# A Helical Minibinder on an ISAs1 Transposase: A Study in Molecular Recognition

The surface covered here is a largely greasy one, built mostly from helices. Aromatic and aliphatic side chains line its middle, while backbone groups and a few charged residues offer polar contacts around them. It belongs to an ISAs1 family transposase from Alteromonadales, and the sequence shown may be one domain of that protein.

Target sequence: MNGLTLLDHISIIREHRQEWKVTHKLPEILFLAITATIAGAEGWDEISDFGEDNIEWLRKFSDYENGIPSYHTIARVFSAMNPKEFQKAFIAWMNDC

The binder is an 80-residue minibinder with three helices.

Starting binder sequence: VRYFFFLLLGADPDDEDEDVLAVLEALYARLKKVEKALDEEERESDDDDEGDDIRFRKEIVERWLRMLRRNIRRYRRRRA

Predicted starting complex, target first:
């Protein structure tokens, strides 16, 4: 999925903090957020709640090894991301289907 | 929330005609086209592994279409 790889590059550049280790993969966060929003979630907390309610379904498509991220994590990832690049990645993902 | 809808649902954020219901309906139409294409690929599949991959993608799209239809109905009621 070329669009998601591009988002990974944009999201993680030059972070030298002690928490370089990413607990939740960017593609997993993006898939969760997209699905939850389609279902009607209107905030980061609703996206996180949707994930916890639907983790068995989500795990059909990705591991979600560390479960569902907190709403703080979701908000932080999206605040660091270029919104138009994310939109383009989502459209590219749909075209790959 | 509104900006988030544009961002996540594939709408152009620069489009000043920013009706959320219209964005949801456009996404639904696009996903229906994807569903039709996946149905056609499945019928043309000559490989069991390829067929399984296609059904995998169809499960996502079909789930999204059901959720989206429900969401659209909710918005239409709020706009009425």
């Amino acid at each position: 999925m070329n669009g998601l790889t591009l988002l990974d590059h944009i999201s993680i550049i030059r972070e030298h903090r002690q928490e370089w280790k990413v607990t939740h993969k960017l593609p997993e966060i993006l898939f969760l957020a997209i699905t939850a929003t389609i279902a009607g979630a209107e905030g980061w907390d609703e996206i996180s709640d949707f994930g916890e309610d639907n983790i068995e379904w989500l795990r059909k498509f990705s591991d979600y090894e560390n479960g569902i991220p907190s709403y703080h994590t979701i908000a932080r990832v999206f605040s660091a991301m270029n919104p138009k690049e994310f939109q383009k990645a989502f459209i590219a993902w749909m075209n790959d289907c | 929330v509104r900006y988030f809808f544009f961002l996540l649902l594939g709408a152009d954020p620069d489009d000043e005609d920013e009706d959320v219901l219209a964005v949801l309906e456009a996404l639904y139409a696009r996903l229906k086209k994807v569903e039709k294409a996946l149905d056609e690929e499945e019928r043309e599949s000559d490989d069991d592994d390829e067929g399984d991959d296609i059904r995998f993608r169809k499960e996502i799209v079909e789930r999204w279409l059901r959720m989206l239809r429900r969401n659209i109905r909710r918005y239409r009621r709020r706009r009425a």

At the outset, binder W64 in helix 3 lay against target F31, I34, I38, F90 and W93, and binder L7 and L8 in helix 1 met target F86. At the rim, binder R78 paired with target E42 and binder E59 with target K60. Structures and outcomes alike were computed, not measured: they are likely but unverified. Each round altered the template, meaning the best design so far.

## 1. D12Q and I60V

Two mutations were made. Binder D12, in a loop, had no steady contact with the target. Binder I60, in helix 3, packed against target F31 and F61.

Carrying D12Q and I60V, the binder was predicted to bind worse than the template, which was kept. Q12 still found no partner, and V60 touched the same two phenylalanines. Valine is smaller than isoleucine, so it may have filled the space between them less well.

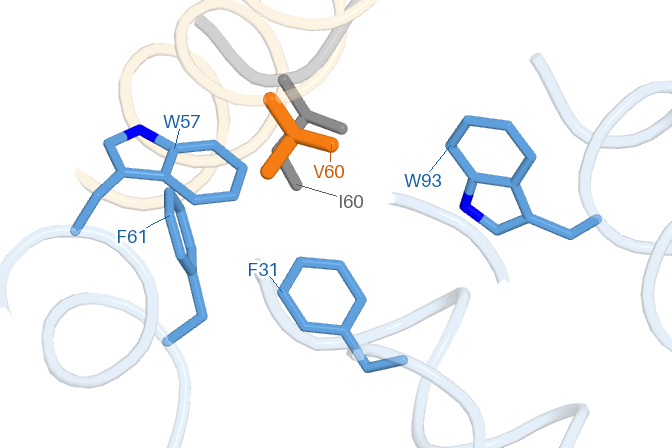
Close-up of I60V beside target F31, W57, F61 and W93, with the old side chain gray, the new one orange and the target's residues blue. Throughout, dashed lines are the polar contacts of just the one model drawn; only those that persist from model to model count as bonds in the text.

## 2. D53N and R57D

Both mutations fell in binder helix 3, at positions where neither D53 nor R57 had a steady target contact.

Versus the template, the D53N and R57D variant was probably the stronger binder, and it became the new template. The N53 side chain hydrogen-bonded to the backbone of target G3 and packed on T5. D57 hydrogen-bonded to the backbone of target L6 and to W93, and also packed on T5 and W93. These new polar contacts plausibly account for the gain, though the two mutations were not separated. Binder E59 lost its hydrogen bond to target W57 but kept its salt bridge with K60.

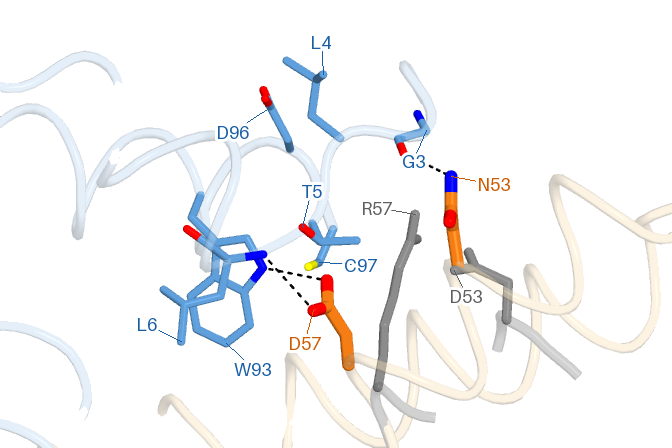
Close-up of R57D and D53N beside target G3, L4, T5, L6, W93, D96 and C97.

## 3. V1M, F4L, E41A and S45T

Four mutations arrived together. Binder V1, at the start of the chain, packed on target E42 and G43. F4, in helix 1, packed on target A33, I34, T37, F78 and F86. E41, in helix 2, rested on target M1, and S45, in a loop, touched nothing steadily.

For predicted binding, the outcome was an improvement, and all four mutations were carried forward. The longer M1 of the binder added target I47 to its contacts. L4 kept only T37 and F78, A41 had only slight contact with target M1, and T45 remained without a partner. Since contacts were lost as well as gained, they do not clearly explain the result.

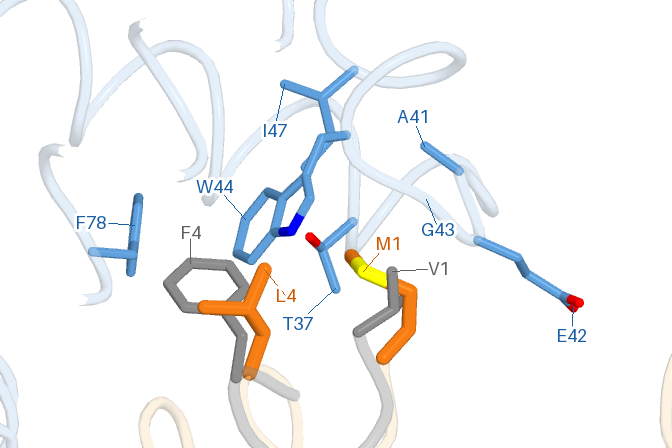
Close-up of F4L and V1M beside target T37, A41, E42, G43, W44, I47 and F78.

## 4. P13L and I54L

Binder P13 sat in a loop without a steady target contact. Binder I54, in helix 3, only grazed target M1.

Carrying P13L and I54L, the binder was predicted to bind like the template, which stayed in place. L13 made no steady contact, and L54 lost the light touch on target M1. With so little at stake at either position, a neutral result is unsurprising.

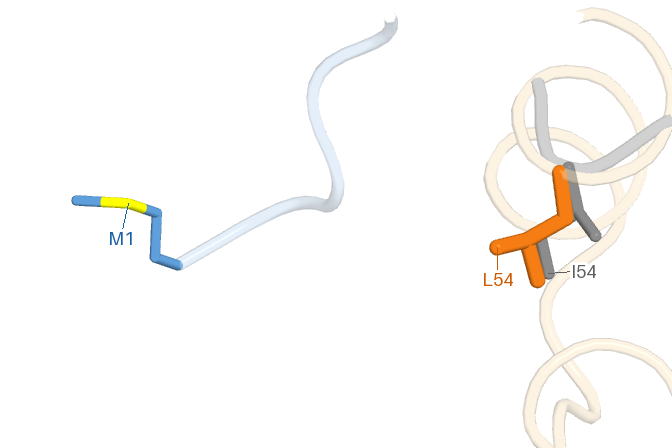
Close-up of I54L beside target M1.

## 5. V20K and A37S

Both mutations lay in binder helix 2. V20 had no steady target contact, while A37 packed on target C97, the last residue of the chain shown.

Versus the template, the V20K and A37S variant was probably the stronger binder, and it became the new template. K20 formed a salt bridge with target E42, pairing opposite charges. The S37 side chain hydrogen-bonded to the backbone of target C97, which alanine's side chain cannot do. Either contact could have helped; the round does not divide the credit.

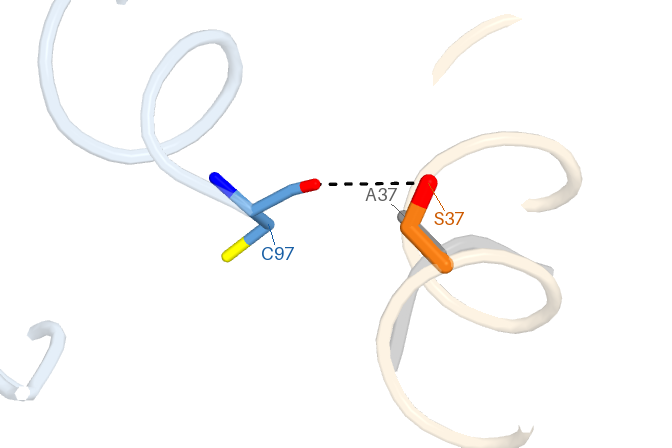
Close-up of A37S beside target C97.

## 6. Y3F, L7V, S37V and L68K

Binder Y3, in helix 1, had no steady target contact. L7, in the same helix, packed on target P83 and F86, and its backbone hydrogen-bonded to Q87. S37 held the backbone of target C97, and L68, in helix 3, packed on target I38.

For predicted binding, the outcome was a large decline, so none of the four was kept. F3 gained packing on target F78 and P83, and V7 still packed on P83, F86 and Q87, but its backbone hydrogen bond was gone. V37 packed on C97 without the former hydrogen bond, and K68 set a charged side chain against greasy I38. Those losses may have outweighed the gain at position 3, though the mutations cannot be ranked.

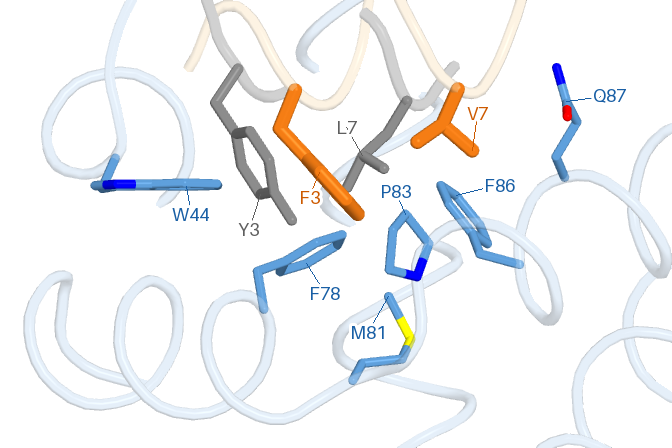
Close-up of L7V and Y3F beside target W44, F78, M81, P83, F86 and Q87.

## 7. L31V and I60V

Binder L31, in helix 2, made only light contact with target I38, W93 and M94. I60V, seen before in an earlier template, was tried again; I60 now packed on target L6, F31 and F61.

Carrying L31V and I60V, the binder was predicted to bind worse than the template, which was retained. V31 lost its light contacts, and V60 kept F31 and F61 but not L6. Both replacements were smaller, and reduced greasy contact is a reasonable inference for the decline.

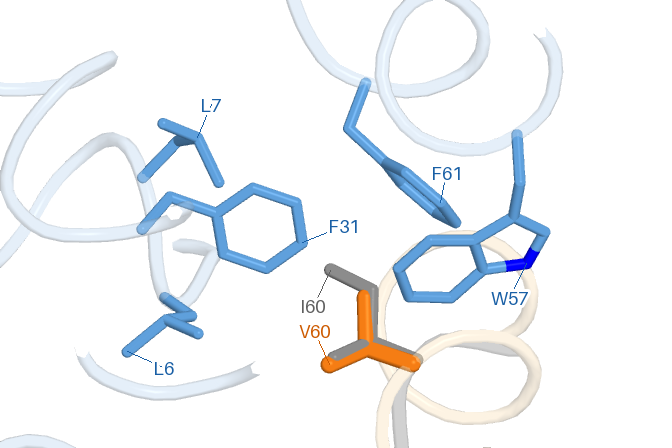
Close-up of I60V beside target L6, L7, F31, W57 and F61.

## 8. L7M, L31N, E59W and N71F

Binder L7 packed on target P83 and F86, with its backbone bonded to Q87, and L31 made its light contacts. In helix 3, E59 formed a salt bridge with target K60 and packed on F61, while the N71 side chain hydrogen-bonded to the backbone of I38 and packed on A39.

Versus the template, this four-mutation variant was probably a much weaker binder, and the template stood. The model did not settle on a dependable placement, so the new contacts cannot be read. E59W did remove the negative charge that had faced K60, but its share of the loss is unknown.

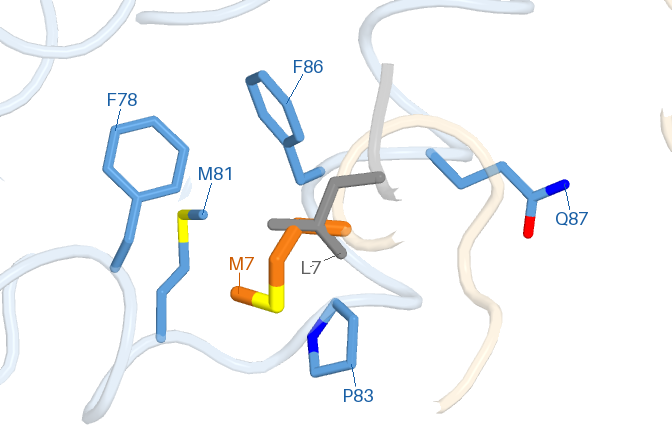
Close-up of L7M beside target F78, M81, P83, F86 and Q87.

## 9. F56V and W64E

Both mutations were in binder helix 3. F56 packed on target T5, L7 and F61. W64 packed on target L6, F31, I34, T35, I38, F90 and W93, and hydrogen-bonded to T35.

For predicted binding, the outcome was a decline, and the template was unchanged. V56 kept only F61. E64 kept the hydrogen bond to T35 and packing on T35 and I38, but lost the other greasy partners. A small, charged side chain probably suits this aromatic pocket poorly, although F56V may have contributed.

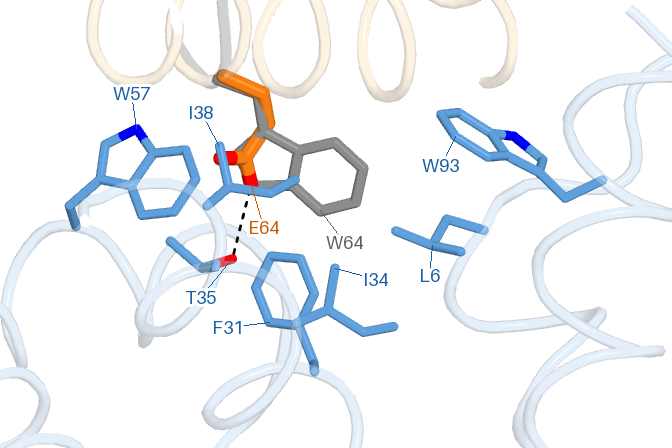
Close-up of W64E beside target L6, F31, I34, T35, I38, W57 and W93.

## 10. L31F and N71Y

Binder L31 touched target I38, W93 and M94 lightly. N71 hydrogen-bonded to the backbone of I38 and packed on A39.

Carrying L31F and N71Y, the binder was predicted to bind like the template, which was kept. F31 packed more firmly on target I38, F90 and M94, while Y71 gave up N71's contacts and packed on G40. The larger greasy surface at position 31 may have offset the lost hydrogen bond.

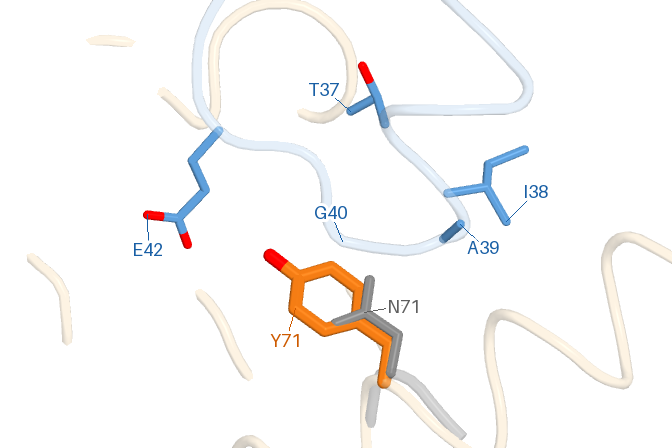
Close-up of N71Y beside target T37, I38, A39, G40 and E42.

## 11. F5L and D49R

Binder F5, in helix 1, packed on target T37. Binder D49, in helix 3, had no steady target contact.

Versus the template, the F5L and D49R variant was probably the stronger binder, and it became the new template. L5 still packed on T37, and R49 found no steady partner. Elsewhere, binder L7 added packing on target Q87 and S37 on C97. These small shifts do not explain the improvement convincingly.

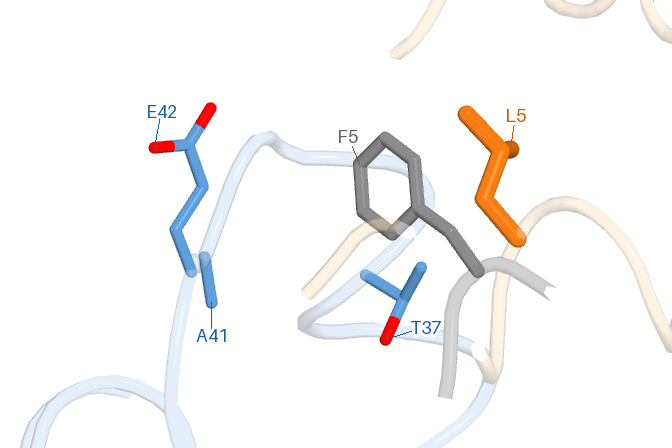
Close-up of F5L beside target T37, A41 and E42.

## 12. L27V and S37A

Both mutations were in binder helix 2. L27 brushed target I38, while S37 hydrogen-bonded to the backbone of C97 and packed on that residue.

For predicted binding, the outcome was a decline, and the template remained. V27 lost its slight contact, and A37 kept the packing but not the hydrogen bond. Binder R30 also lost a hydrogen bond to the backbone of target M94. Fewer polar contacts near the end of the target chain may explain the result.

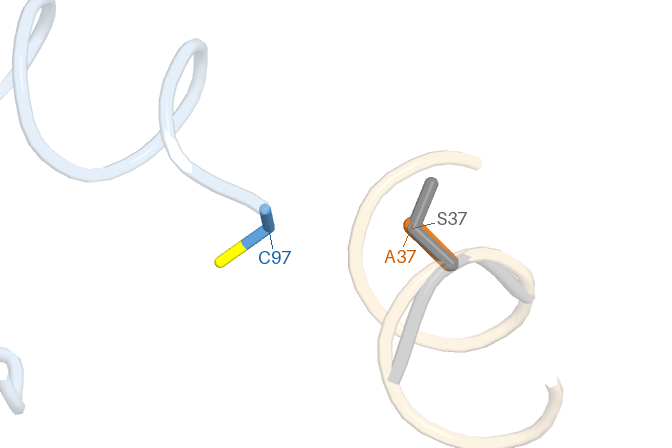
Close-up of S37A beside target C97.

## 13. F56M and R63F

In binder helix 3, F56 packed on target T5, L7 and F61, and R63 packed on W57.

Carrying F56M and R63F, the binder was predicted to bind like the template, which stayed. M56 kept only F61. F63 held W57 and added T35, while binder M67 lost T35 and F50. Aromatic packing at position 63 may have compensated for contacts lost nearby.

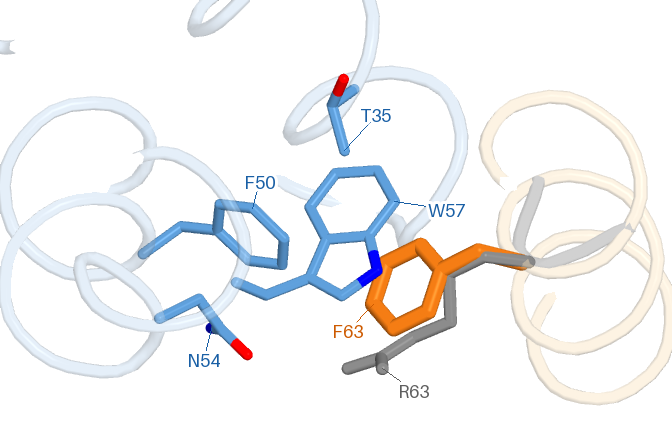
Close-up of R63F beside target T35, F50, N54 and W57.

## 14. L31F and R63F

Two mutations seen earlier with other partners were now combined. Binder L31 made its light contacts with target I38, W93 and M94, and R63 packed on W57.

Versus the template, the L31F and R63F variant was probably an equally good binder, and the template was not replaced. F31 packed on target I38, F90 and M94, and F63 on T35, F50 and W57. Binder S37 lost its packing on C97, and M67 lost T35 and F50, so gains and losses may have balanced.

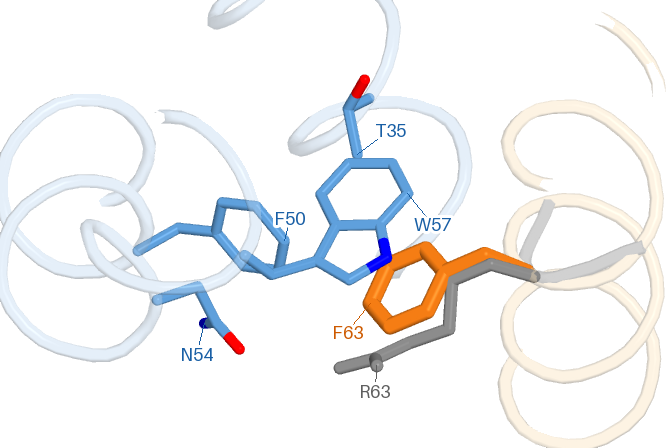
Close-up of R63F, paired here with L31F, beside target T35, F50, N54 and W57.

## 15. V34F and D57L

Binder V34, in helix 2, packed on target W93, M94 and C97. D57, in helix 3, packed on T5 and W93 and hydrogen-bonded to W93 and the backbone of L6.

For predicted binding, the outcome was a large decline, and the template was kept. F34 touched the same three residues. L57 packed only on W93, and with no polar group in its side chain it lost both hydrogen bonds. Binder R30 also lost its hydrogen bonds to N95 and the backbone of M94. Lost polar contacts are the likeliest cause, though V34F cannot be cleared.

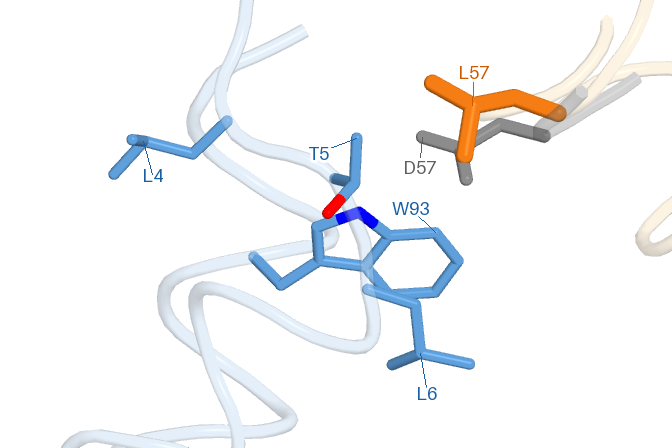
Close-up of D57L beside target L4, T5, L6 and W93.

## 16. G10H, L38F, W64Q and N71D

Binder G10, in a loop, grazed target Q87, and L38, in helix 2, packed on C97. W64 held its broad set of greasy contacts and its hydrogen bond to T35; N71 bonded to the backbone of I38 and packed on A39.

Carrying these four mutations, the binder was predicted to bind far worse than the template, which stood. No trustworthy placement emerged, so new contacts cannot be described. Replacing a large aromatic with polar glutamine at position 64 probably hurt, but the other three changes may also have done so.

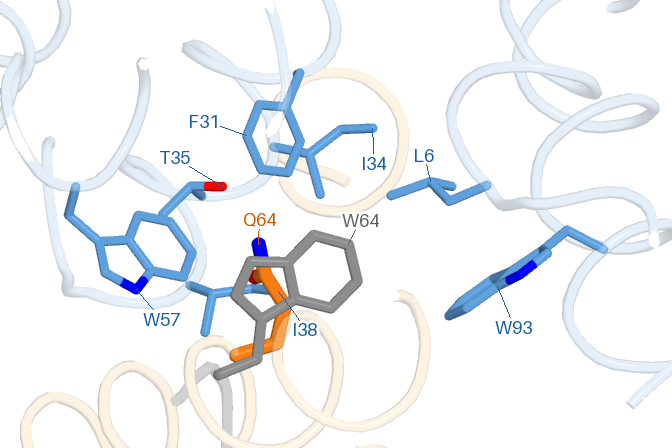
Close-up of W64Q, with the variant laid onto the earlier design's pose, beside target L6, F31, I34, T35, I38, W57 and W93.

## The final design and what this target wants

The best design was the template set in round 11, combining the mutations of rounds 2, 3, 5 and 11. It was predicted to bind far better than the starting binder.

Final binder sequence: MRYLLFLLLGADPDDEDEDKLAVLEALYARLKKVEKSLDEAERETDDDREGDNIRFDKEIVERWLRMLRRNIRRYRRRRA

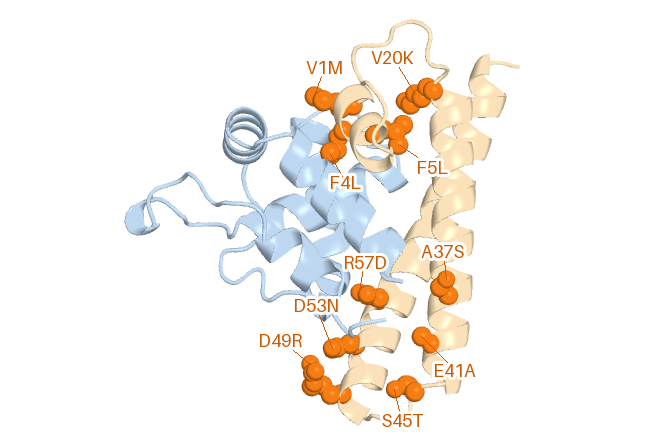
The whole final complex, with the target pale blue, the binder pale orange and the side chains that differ from the start shown as orange spheres.

The predictions favor a greasy core with well-placed polar contacts around it. Binder position 64 appears to want tryptophan, for target F31, I34, I38, F90 and W93; both polar replacements fared worse, though never alone. Position 60 favors isoleucine over valine, which accompanied a decline twice. Leucine at position 7 suits target P83 and F86, but its replacements were tried only in groups of four.

Around that core, aspartate at position 57 and asparagine at 53 suit the backbone near the start of the target, and 57 should not be made greasy. Serine at 37 suits the backbone of C97; alanine and valine there both accompanied declines. Lysine at 20 suits E42, and glutamate at 59 suits K60. Asparagine at 71 reaches the backbone of I38, yet tyrosine was tolerated alongside L31F.

Other positions look more forgiving. Phenylalanine was tolerated at 31 and 63, and leucine served at 4 and 5, within combinations that were predicted to improve binding. What the predictions advise against is trimming or charging the greasy core, or giving up hydrogen bonds to the target's backbone without making up the loss elsewhere.